# Reviewing an antibody interface on an HTH merR-type domain-containing protein

This site on an HTH merR-type domain-containing protein posed a problem of mixed chemistry. Acidic and basic side chains lay among nonpolar helix surfaces and glycine-containing loops, so a binder had to accommodate charge, greasy surface and polar backbone together.

Target sequence: MNLQEIKEILEATVIVGQEPFISLEIKGACGAELMSDVLAFVKGEAVLLTGLTNTQVIRTAEIADIKAVVFVRAKKPDSETVLLAQKMDIPLLSTSMTLYEACGRLYLAGLPGF

Starting antibody Fv: VH: EVQLVQSGAEVKKPGESLKISCKGSGYNLLAAQDGWVRQMPGKGLEWMGIILMAYNVKRYSPSFQGQVTISADKSITTAYLQWSSLKASDTAMYYCARLIYPDPTLYWGQGTLVTVSS VL: DIVMTQTPLSSPVTLGQPASISCRSSQSLEFNDRNTYLSWLQQRPGQPPRLLIYDASNRASGVPDRFSGSGAGTDFTLKISRVEAEDVGVYYCMQNMYLTSTFGGGTKVEIK

This is the structural model for those sequences.
Amino acid sequence: MNLQEIKEILEATVIVGQEPFISLEIKGACGAELMSDVLAFVKGEAVLLTGLTNTQVIRTAEIADIKAVVFVRAKKPDSETVLLAQKMDIPLLSTSMTLYEACGRLYLAGLPGF
Amino acid sequence: EVQLVQSGAEVKKPGESLKISCKGSGYNLLAAQDGWVRQMPGKGLEWMGIILMAYNVKRYSPSFQGQVTISADKSITTAYLQWSSLKASDTAMYYCARLIYPDPTLYWGQGTLVTVSS
Amino acid sequence: DIVMTQTPLSSPVTLGQPASISCRSSQSLEFNDRNTYLSWLQQRPGQPPRLLIYDASNRASGVPDRFSGSGAGTDFTLKISRVEAEDVGVYYCMQNMYLTSTFGGGTKVEIK
């Protein structure tokens, strides 16, 4: 599943990155509010779904080989988080869905968890 | 027992258009992936592409990208495979297949024989 | 694309004797601790394919226990413990790890 397909499934808007995302393949998904859980369980090439919007998310994404971040509940990151994501070349998306619904849609669409 | 119902056999001439269908029933569209598979006479199976009807998300095999159009009408749970201009080399059996998540249950249509000859 | 390689291409077998079919993938079909994205299909003459085995080793509903799947990573095997006349047909391995599926070239099982 590529990030463009994920954007369509989640009805997401783009905050950081340039469409189309057809070359960005995603192997799995993680929904989490604790970045320590992300580091413990994610094993690469993943999308992270979260309600946390600060720079810690981007630093965690770099360490865990997270390819993109989707903010849930229409949350938007602050300018510092946007700038860091741009520097690290990590796309940021936003969906109006809750964390549970967004994760559920991706799971039913065949994108596994960890 | 038939799991998916495909449209009937077709006899066509080169250059003609064609749209074949696969109607399913009773599954959660949010969990379904609908695929098309070609089997040329005496040959193996080749996947052509898939559609997630709920989202109109499509992925084509590289060999079939630009050669066919996959579409769906989710209001009647029907997937379509379409050619704008048939070739004699399109003569084959075409199956639809439906994968249902999270339990990877796989269902097959009965097949649609397409014959393209002058 | 994940390339699936099946051997043998043809397996003539005496009734009641075992058959063994191998499938190799170009990359691991294991992603997490729960799933192996390898299925086996049976296609009897003149019929559509049907699912025999999913997750490498789980028999689909209604499949006789003489069919068994095994393997991990990139190497998988389908075994028929005692071939019956109704087992004649072509067997395919299939991967569904991504939205793109690919098939092995097929193995024809026939009675000699």

All structures and binding effects here were computed, and would need experiments to confirm them. H: and L: mark the antibody's heavy and light chains, each numbered sequentially, and unprefixed residues belong to the target.

Initially, H:Arg59 formed salt bridges with Glu5 and Glu25, while H:Gln33 and L:Asn32 hydrogen-bonded to the backbones of Ala109 and Gly113, respectively. H:Tyr55 lay against helical residues and L:Phe31 against loops. Each mutant was built from, and compared with, the best design so far, called the baseline.

## 1. H:Gln33 and H:Arg59

H:Gln33 to Ser with H:Arg59 to Lys sent predicted binding sharply down, and the baseline stood. The mutant could not be placed reliably. Serine may have been too short to reach the Ala109 backbone, and lysine less able to span Glu5 and Glu25.

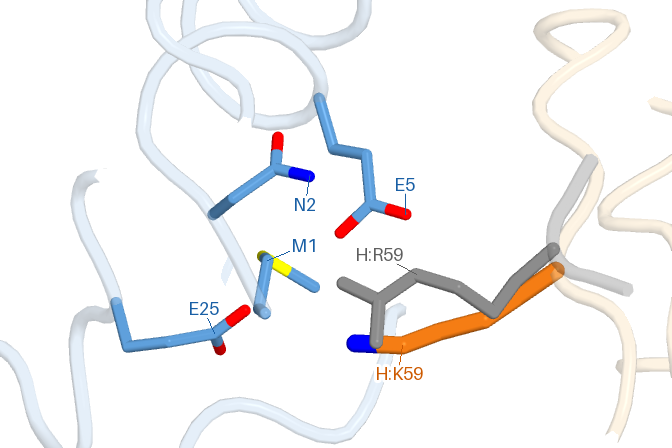
H:Arg59 to Lys near Glu5 and Glu25, with the old side chain gray, the new one orange and target residues blue. In every panel, a dashed line is a polar contact in that particular model; the text counts only contacts that most of the models share.

## 2. H:Tyr101

H:Tyr101 to Leu gave a better predicted binder, which became the baseline. Tyrosine had rested on Leu108 and Gly110, whereas leucine only grazed the stretch from Tyr107 to Gly110. However, H:Pro102 gained contact with Leu108, and L:Leu99 with Met1, suggesting that the smaller nonpolar side chain let other residues settle closer.

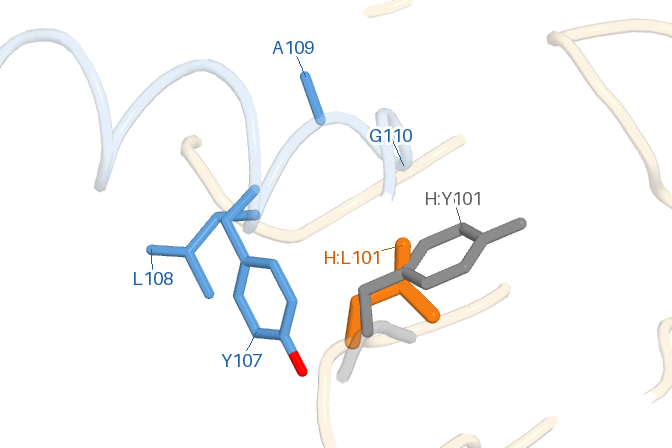
H:Tyr101 to Leu beside Tyr107, Leu108, Ala109 and Gly110.

## 3. H:Leu101 and L:Phe31

H:Leu101 to Ala with L:Phe31 to Val left the modelled hold far looser, and neither was kept. No dependable structure emerged. Valine probably could not replace a ring that had covered Lys27, Gly28, Pro112 and Phe114, although the alanine may also have contributed.

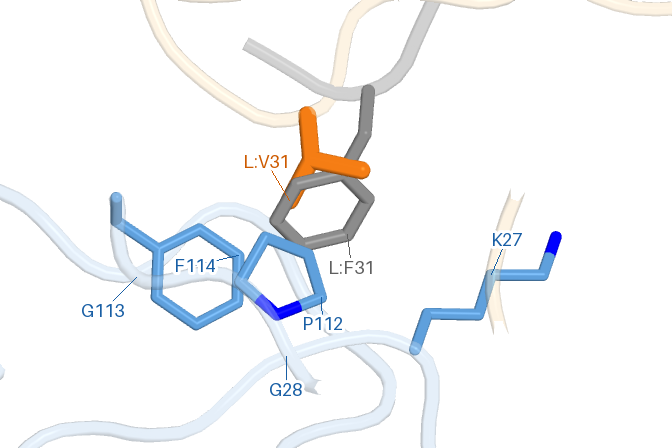
L:Phe31 to Val near Lys27, Gly28, Pro112 and Phe114.

## 4. H:Val57

Applied to the baseline, H:Val57 to Arg strongly disfavored predicted binding and was discarded. Valine had lain against Glu5, so a positive charge might have looked complementary, yet the mutant had no well-defined binding geometry. Arginine may have been too bulky, or too close to the positive H:Arg59.

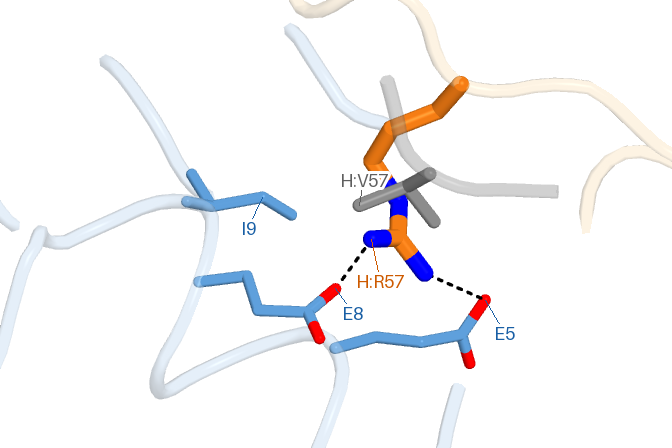
H:Val57 to Arg beside Glu5, Glu8 and Ile9.

## 5. H:Leu52 and L:Asn32

The mutant combining H:Leu52 to Tyr and L:Asn32 to Ile was dropped, with much worse computed binding. Its contacts were uncertain. Isoleucine's side chain could not hydrogen-bond to the Gly113 backbone, and tyrosine may have crowded Ala109, where leucine had fitted.

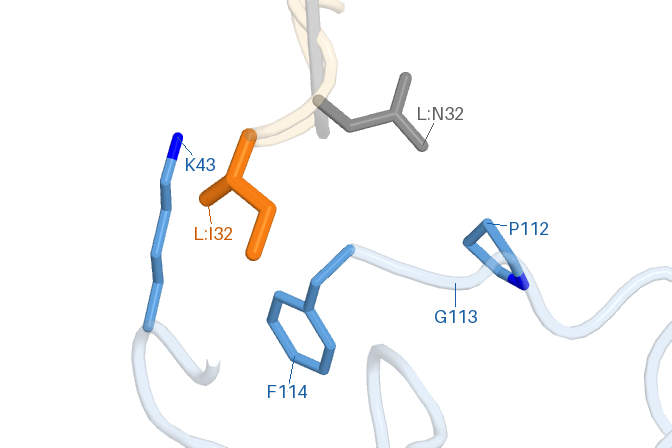
L:Asn32 to Ile, laid onto the earlier design's pose, near Pro112, Gly113 and Phe114.

## 6. L:Glu30 and L:Phe31

L:Glu30 to Gln with L:Phe31 to Tyr seemed to enhance predicted affinity, and both entered the baseline. Tyrosine kept the old ring's contacts, added Lys43 and Gly113, and hydrogen-bonded to the Gly44 backbone, presumably through its hydroxyl. Neither residue at L:30 made steady contact. Tyrosine thus offered the clearer explanation, but its effect was not separated from the removal of the neighboring charge.

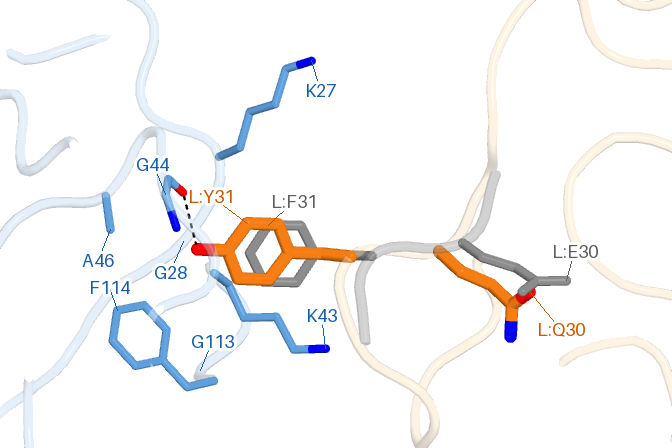
L:Phe31 to Tyr and L:Glu30 to Gln, with Lys27, Lys43, Gly44 and Phe114.

## 7. H:Asn28 and L:Tyr31

With H:Asn28 to Phe and L:Tyr31 to Asp, predicted binding fell steeply, and both were rejected. The complex was poorly defined. H:Asn28 had made no lasting contact, so the likelier cause was exchanging tyrosine's broad ring for a small carboxylate, which is costly to bury.

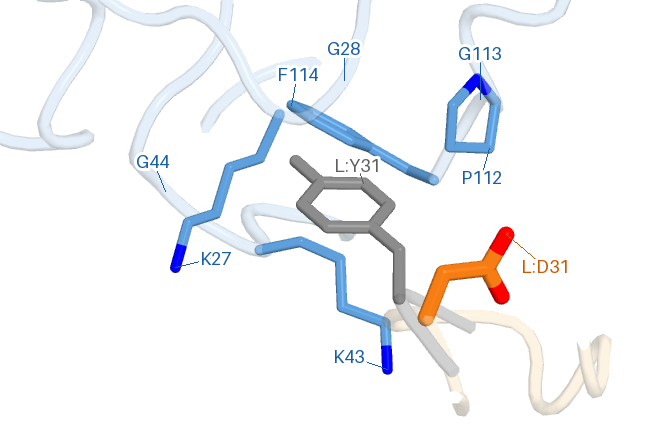
L:Tyr31 to Asp, superimposed on the earlier design's pose, near Lys27, Lys43 and Gly44.

## 8. H:Leu101 and L:Tyr31

H:Leu101 to Ile with L:Tyr31 to Leu was expected to make a far poorer binder, leaving the baseline unchanged. At L:31, leucine reached only Pro112 and Phe114, and the Gly44 hydrogen bond disappeared. Isoleucine pressed against Tyr107 and Leu108, but H:Pro102 lost both, and H:Tyr55 lost Arg105. Closer packing at H:101 may therefore have come at the expense of other contacts.

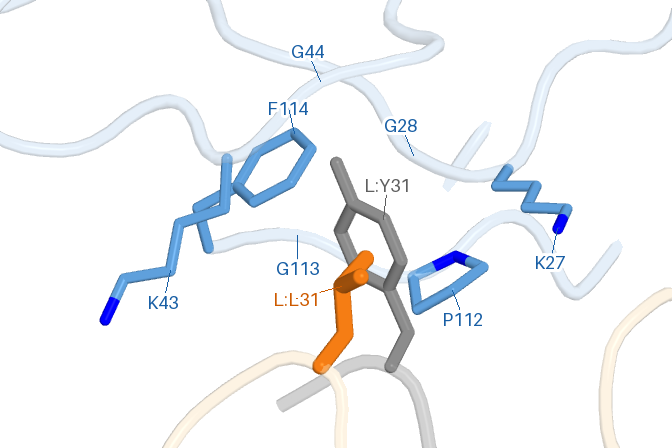
L:Tyr31 to Leu, with Gly44, Pro112 and Phe114.

## 9. H:Leu101 and L:Tyr31

H:Leu101 to Ala with L:Tyr31 to Asn greatly loosened the predicted hold and was set aside. No trustworthy arrangement was found. Asparagine could form hydrogen bonds but lacked tyrosine's reach and flat surface, a plausible cost that was again entangled with the alanine mutation.

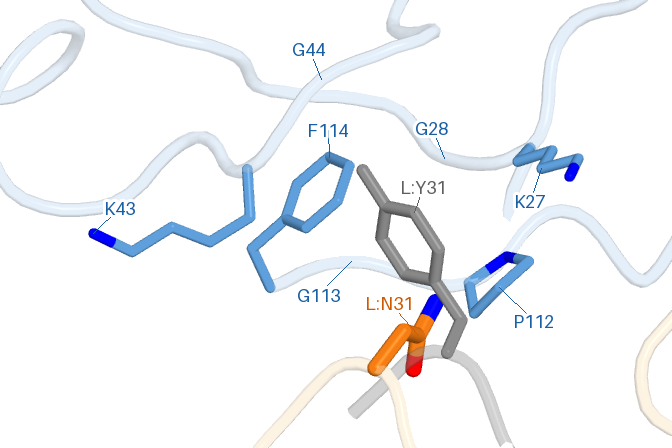
L:Tyr31 to Asn near Lys27, Gly44 and Phe114.

## 10. H:Leu52 and H:Arg59

Introduced into the baseline, H:Leu52 to Trp and H:Arg59 to Lys disfavored computed binding and were not retained. Tryptophan kept Ala109, hydrogen-bonded to its backbone, and also reached Met1 and Glu5. Lysine preserved the salt bridge to Glu5 but lost Glu25, while H:Pro102 lost Leu108. The losses apparently outweighed the new contacts.

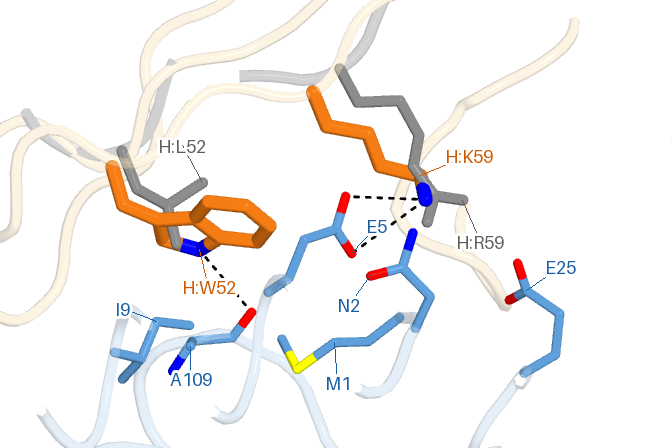
H:Arg59 to Lys and H:Leu52 to Trp, with Met1, Glu5, Glu25 and Ala109.

## 11. CDR-L1 and CDR-L3

The mutant carrying L:Tyr31 to Thr, L:Asn32 to Gln, L:Arg34 to Trp and L:Leu99 to Tyr was dropped as a far weaker predicted binder. The original CDR-L1 residues had hydrogen-bonded to the backbones of Gly44, Gly113 and Phe114, respectively, and L:Leu99 had touched Met1. Disturbing them together left no reliable structure and no identifiable single cause.

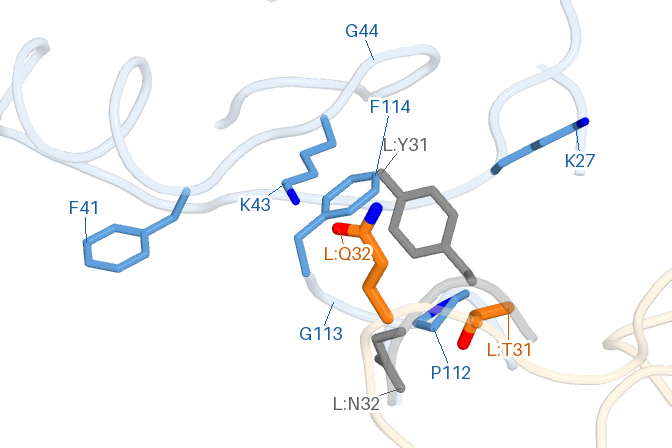
L:Tyr31 to Thr and L:Asn32 to Gln near Gly44, Gly113 and Phe114.

## 12. H:Leu101 and L:Leu99

H:Leu101 to Asp with L:Leu99 to His appeared to diminish modelled affinity severely, so both leucines stayed. The mutant's placement was uncertain. Aspartate probably suited the uncharged surface around Leu108 poorly, and histidine may have been too polar a partner for Met1.

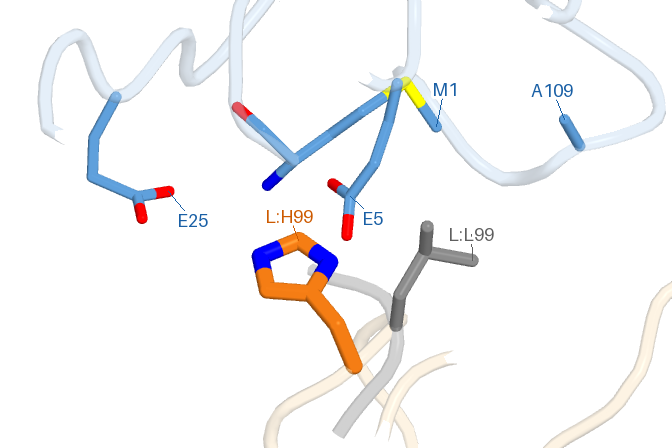
L:Leu99 to His, overlaid on the earlier design's pose, near Met1, Glu5 and Glu25.

## 13. H:Leu30

H:Leu30 to Pro brought predicted binding down and was not adopted. Leucine had only brushed Leu108 and Ala109, and proline made no steady contact. H:Pro102 also lost Tyr107 and Leu108, suggesting that a backbone constraint in CDR-H1 affected how CDR-H3 sat.

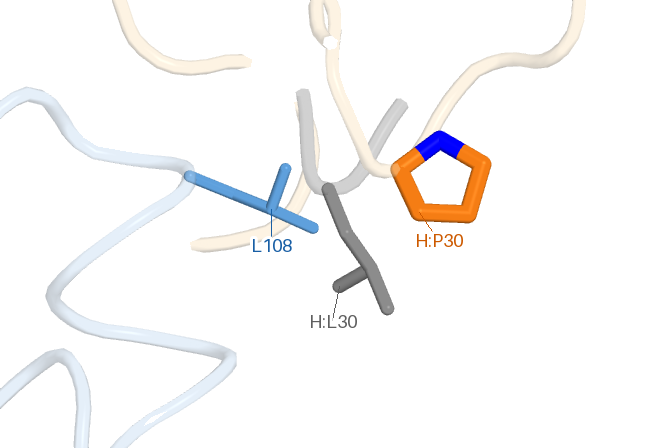
H:Leu30 to Pro near Leu108.

## 14. H:Lys58 and L:Tyr37

H:Lys58 to Arg with L:Tyr37 to Asn gave a poorer predicted binder, and the baseline remained. Either residue at H:58 only skimmed Glu5. At L:37, asparagine gave up tyrosine's contact with Pro112, the likelier cost because aromatic rings stack well against proline.

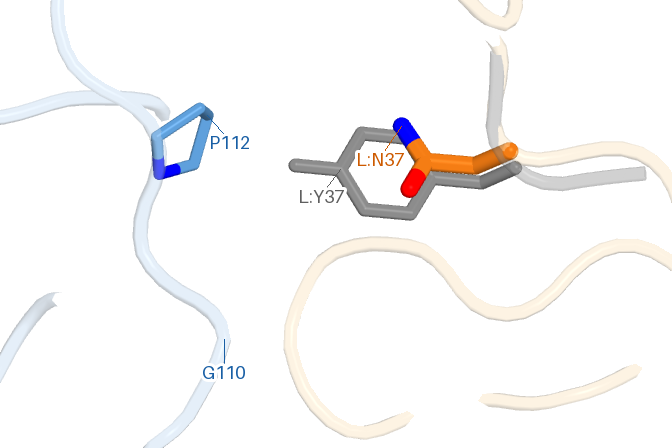
L:Tyr37 to Asn near Gly110 and Pro112.

## 15. CDR-H1, CDR-H2, CDR-L1 and CDR-L3

H:Ala31 to Trp, H:Tyr55 to Phe, L:Asn35 to Phe and L:Leu99 to Ile left the computed hold much looser, and none was kept. Previously, H:Ala31 had met Leu108, H:Tyr55 had covered Ile9 and Arg105, L:Asn35 had grazed Pro112, and L:Leu99 had touched Met1. Crowding by tryptophan was plausible, but no dependable structure was available to show it.

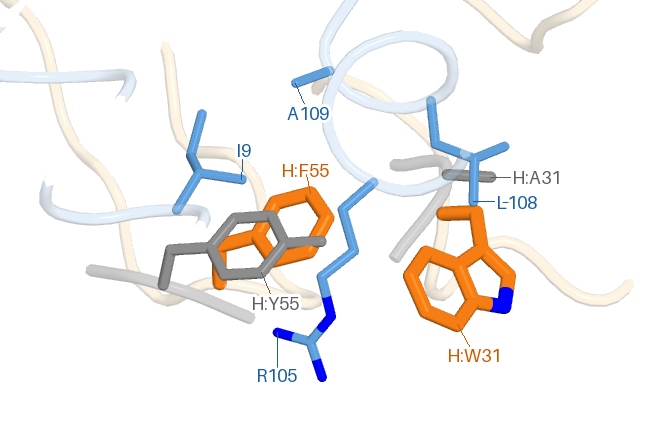
H:Tyr55 to Phe and H:Ala31 to Trp, with Ile9, Arg105, Leu108 and Ala109.

## 16. CDR-H1, CDR-H3 and CDR-L3

Applied together, H:Ala31 to Gly, H:Pro104 to Lys, L:Tyr98 to Ser and L:Ser101 to Ala favored predicted binding and formed the new baseline. Glycine retained only faint contact with Leu108, and L:98 exchanged packing against Lys27 for a light touch on Met1. H:104 and L:101 made no steady contact before or after. H:Pro102 lost Tyr107 and Leu108, and L:Tyr31 lost Gly113. These contacts did not explain the gain.

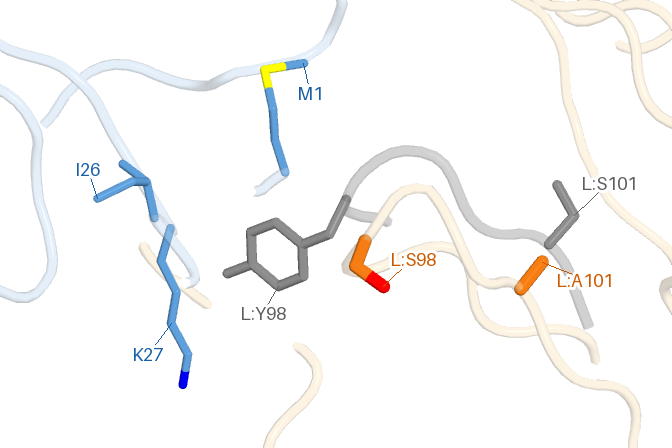
L:Tyr98 to Ser and L:Ser101 to Ala, with Met1, Ile26 and Lys27.

## 17. H:Asp103 and L:Asn35

The mutant pairing H:Asp103 to Ser with L:Asn35 to Asp was a keeper, predicted to bind better than the baseline. H:103 still lacked steady contact, and L:35 still only grazed Pro112. Relocating a negative charge may have helped at longer range, but the contacts at these positions offered no explanation.

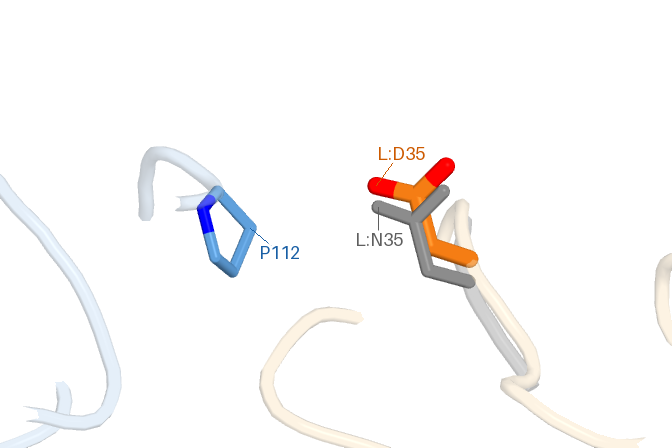
L:Asn35 to Asp beside Pro112.

## The resulting design and the target's preferences

Mutant 17 was the best design overall, with far better predicted binding than the start and a confidently modelled interface.

Final antibody Fv: VH: EVQLVQSGAEVKKPGESLKISCKGSGYNLLGAQDGWVRQMPGKGLEWMGIILMAYNVKRYSPSFQGQVTISADKSITTAYLQWSSLKASDTAMYYCARLILPSKTLYWGQGTLVTVSS VL: DIVMTQTPLSSPVTLGQPASISCRSSQSLQYNDRDTYLSWLQQRPGQPPRLLIYDASNRASGVPDRFSGSGAGTDFTLKISRVEAEDVGVYYCMQNMSLTATFGGGTKVEIK

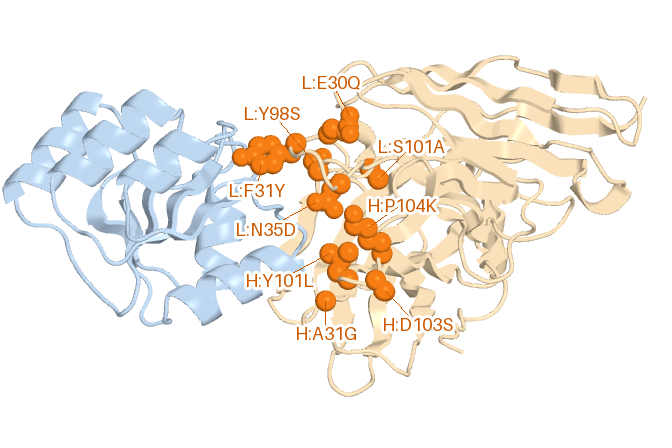
The final complex, with the target pale blue, the binder pale orange and side chains that differ from the start as orange spheres.

The predictions favored an aromatic ring and backbone hydrogen bonds against the target's loops. L:Tyr31 covered Lys27, Gly28, Lys43 and Pro112 through Phe114 while bonding to Gly44. L:Asn32 and L:Arg34 engaged the backbones of Gly113 and Phe114, and L:Tyr37 lay against Pro112.

On the heavy chain, they favored H:Arg59 spanning Glu5 and Glu25, H:Gln33 reaching the Ala109 backbone, and H:Tyr55 against Ile9 and Arg105. Modest aliphatic side chains suited the other positions, with H:Leu52 at Ala109, H:Val57 at Glu5, and leucine preferred over tyrosine at H:101.

The predictions disfavored arginine at H:57 and proline at H:30, each tested alone. Less certainly, because other mutations accompanied them, they argued against removing the rings at L:31 or L:37, enlarging H:52, placing lysine at H:59, or putting alanine, isoleucine or aspartate at H:101.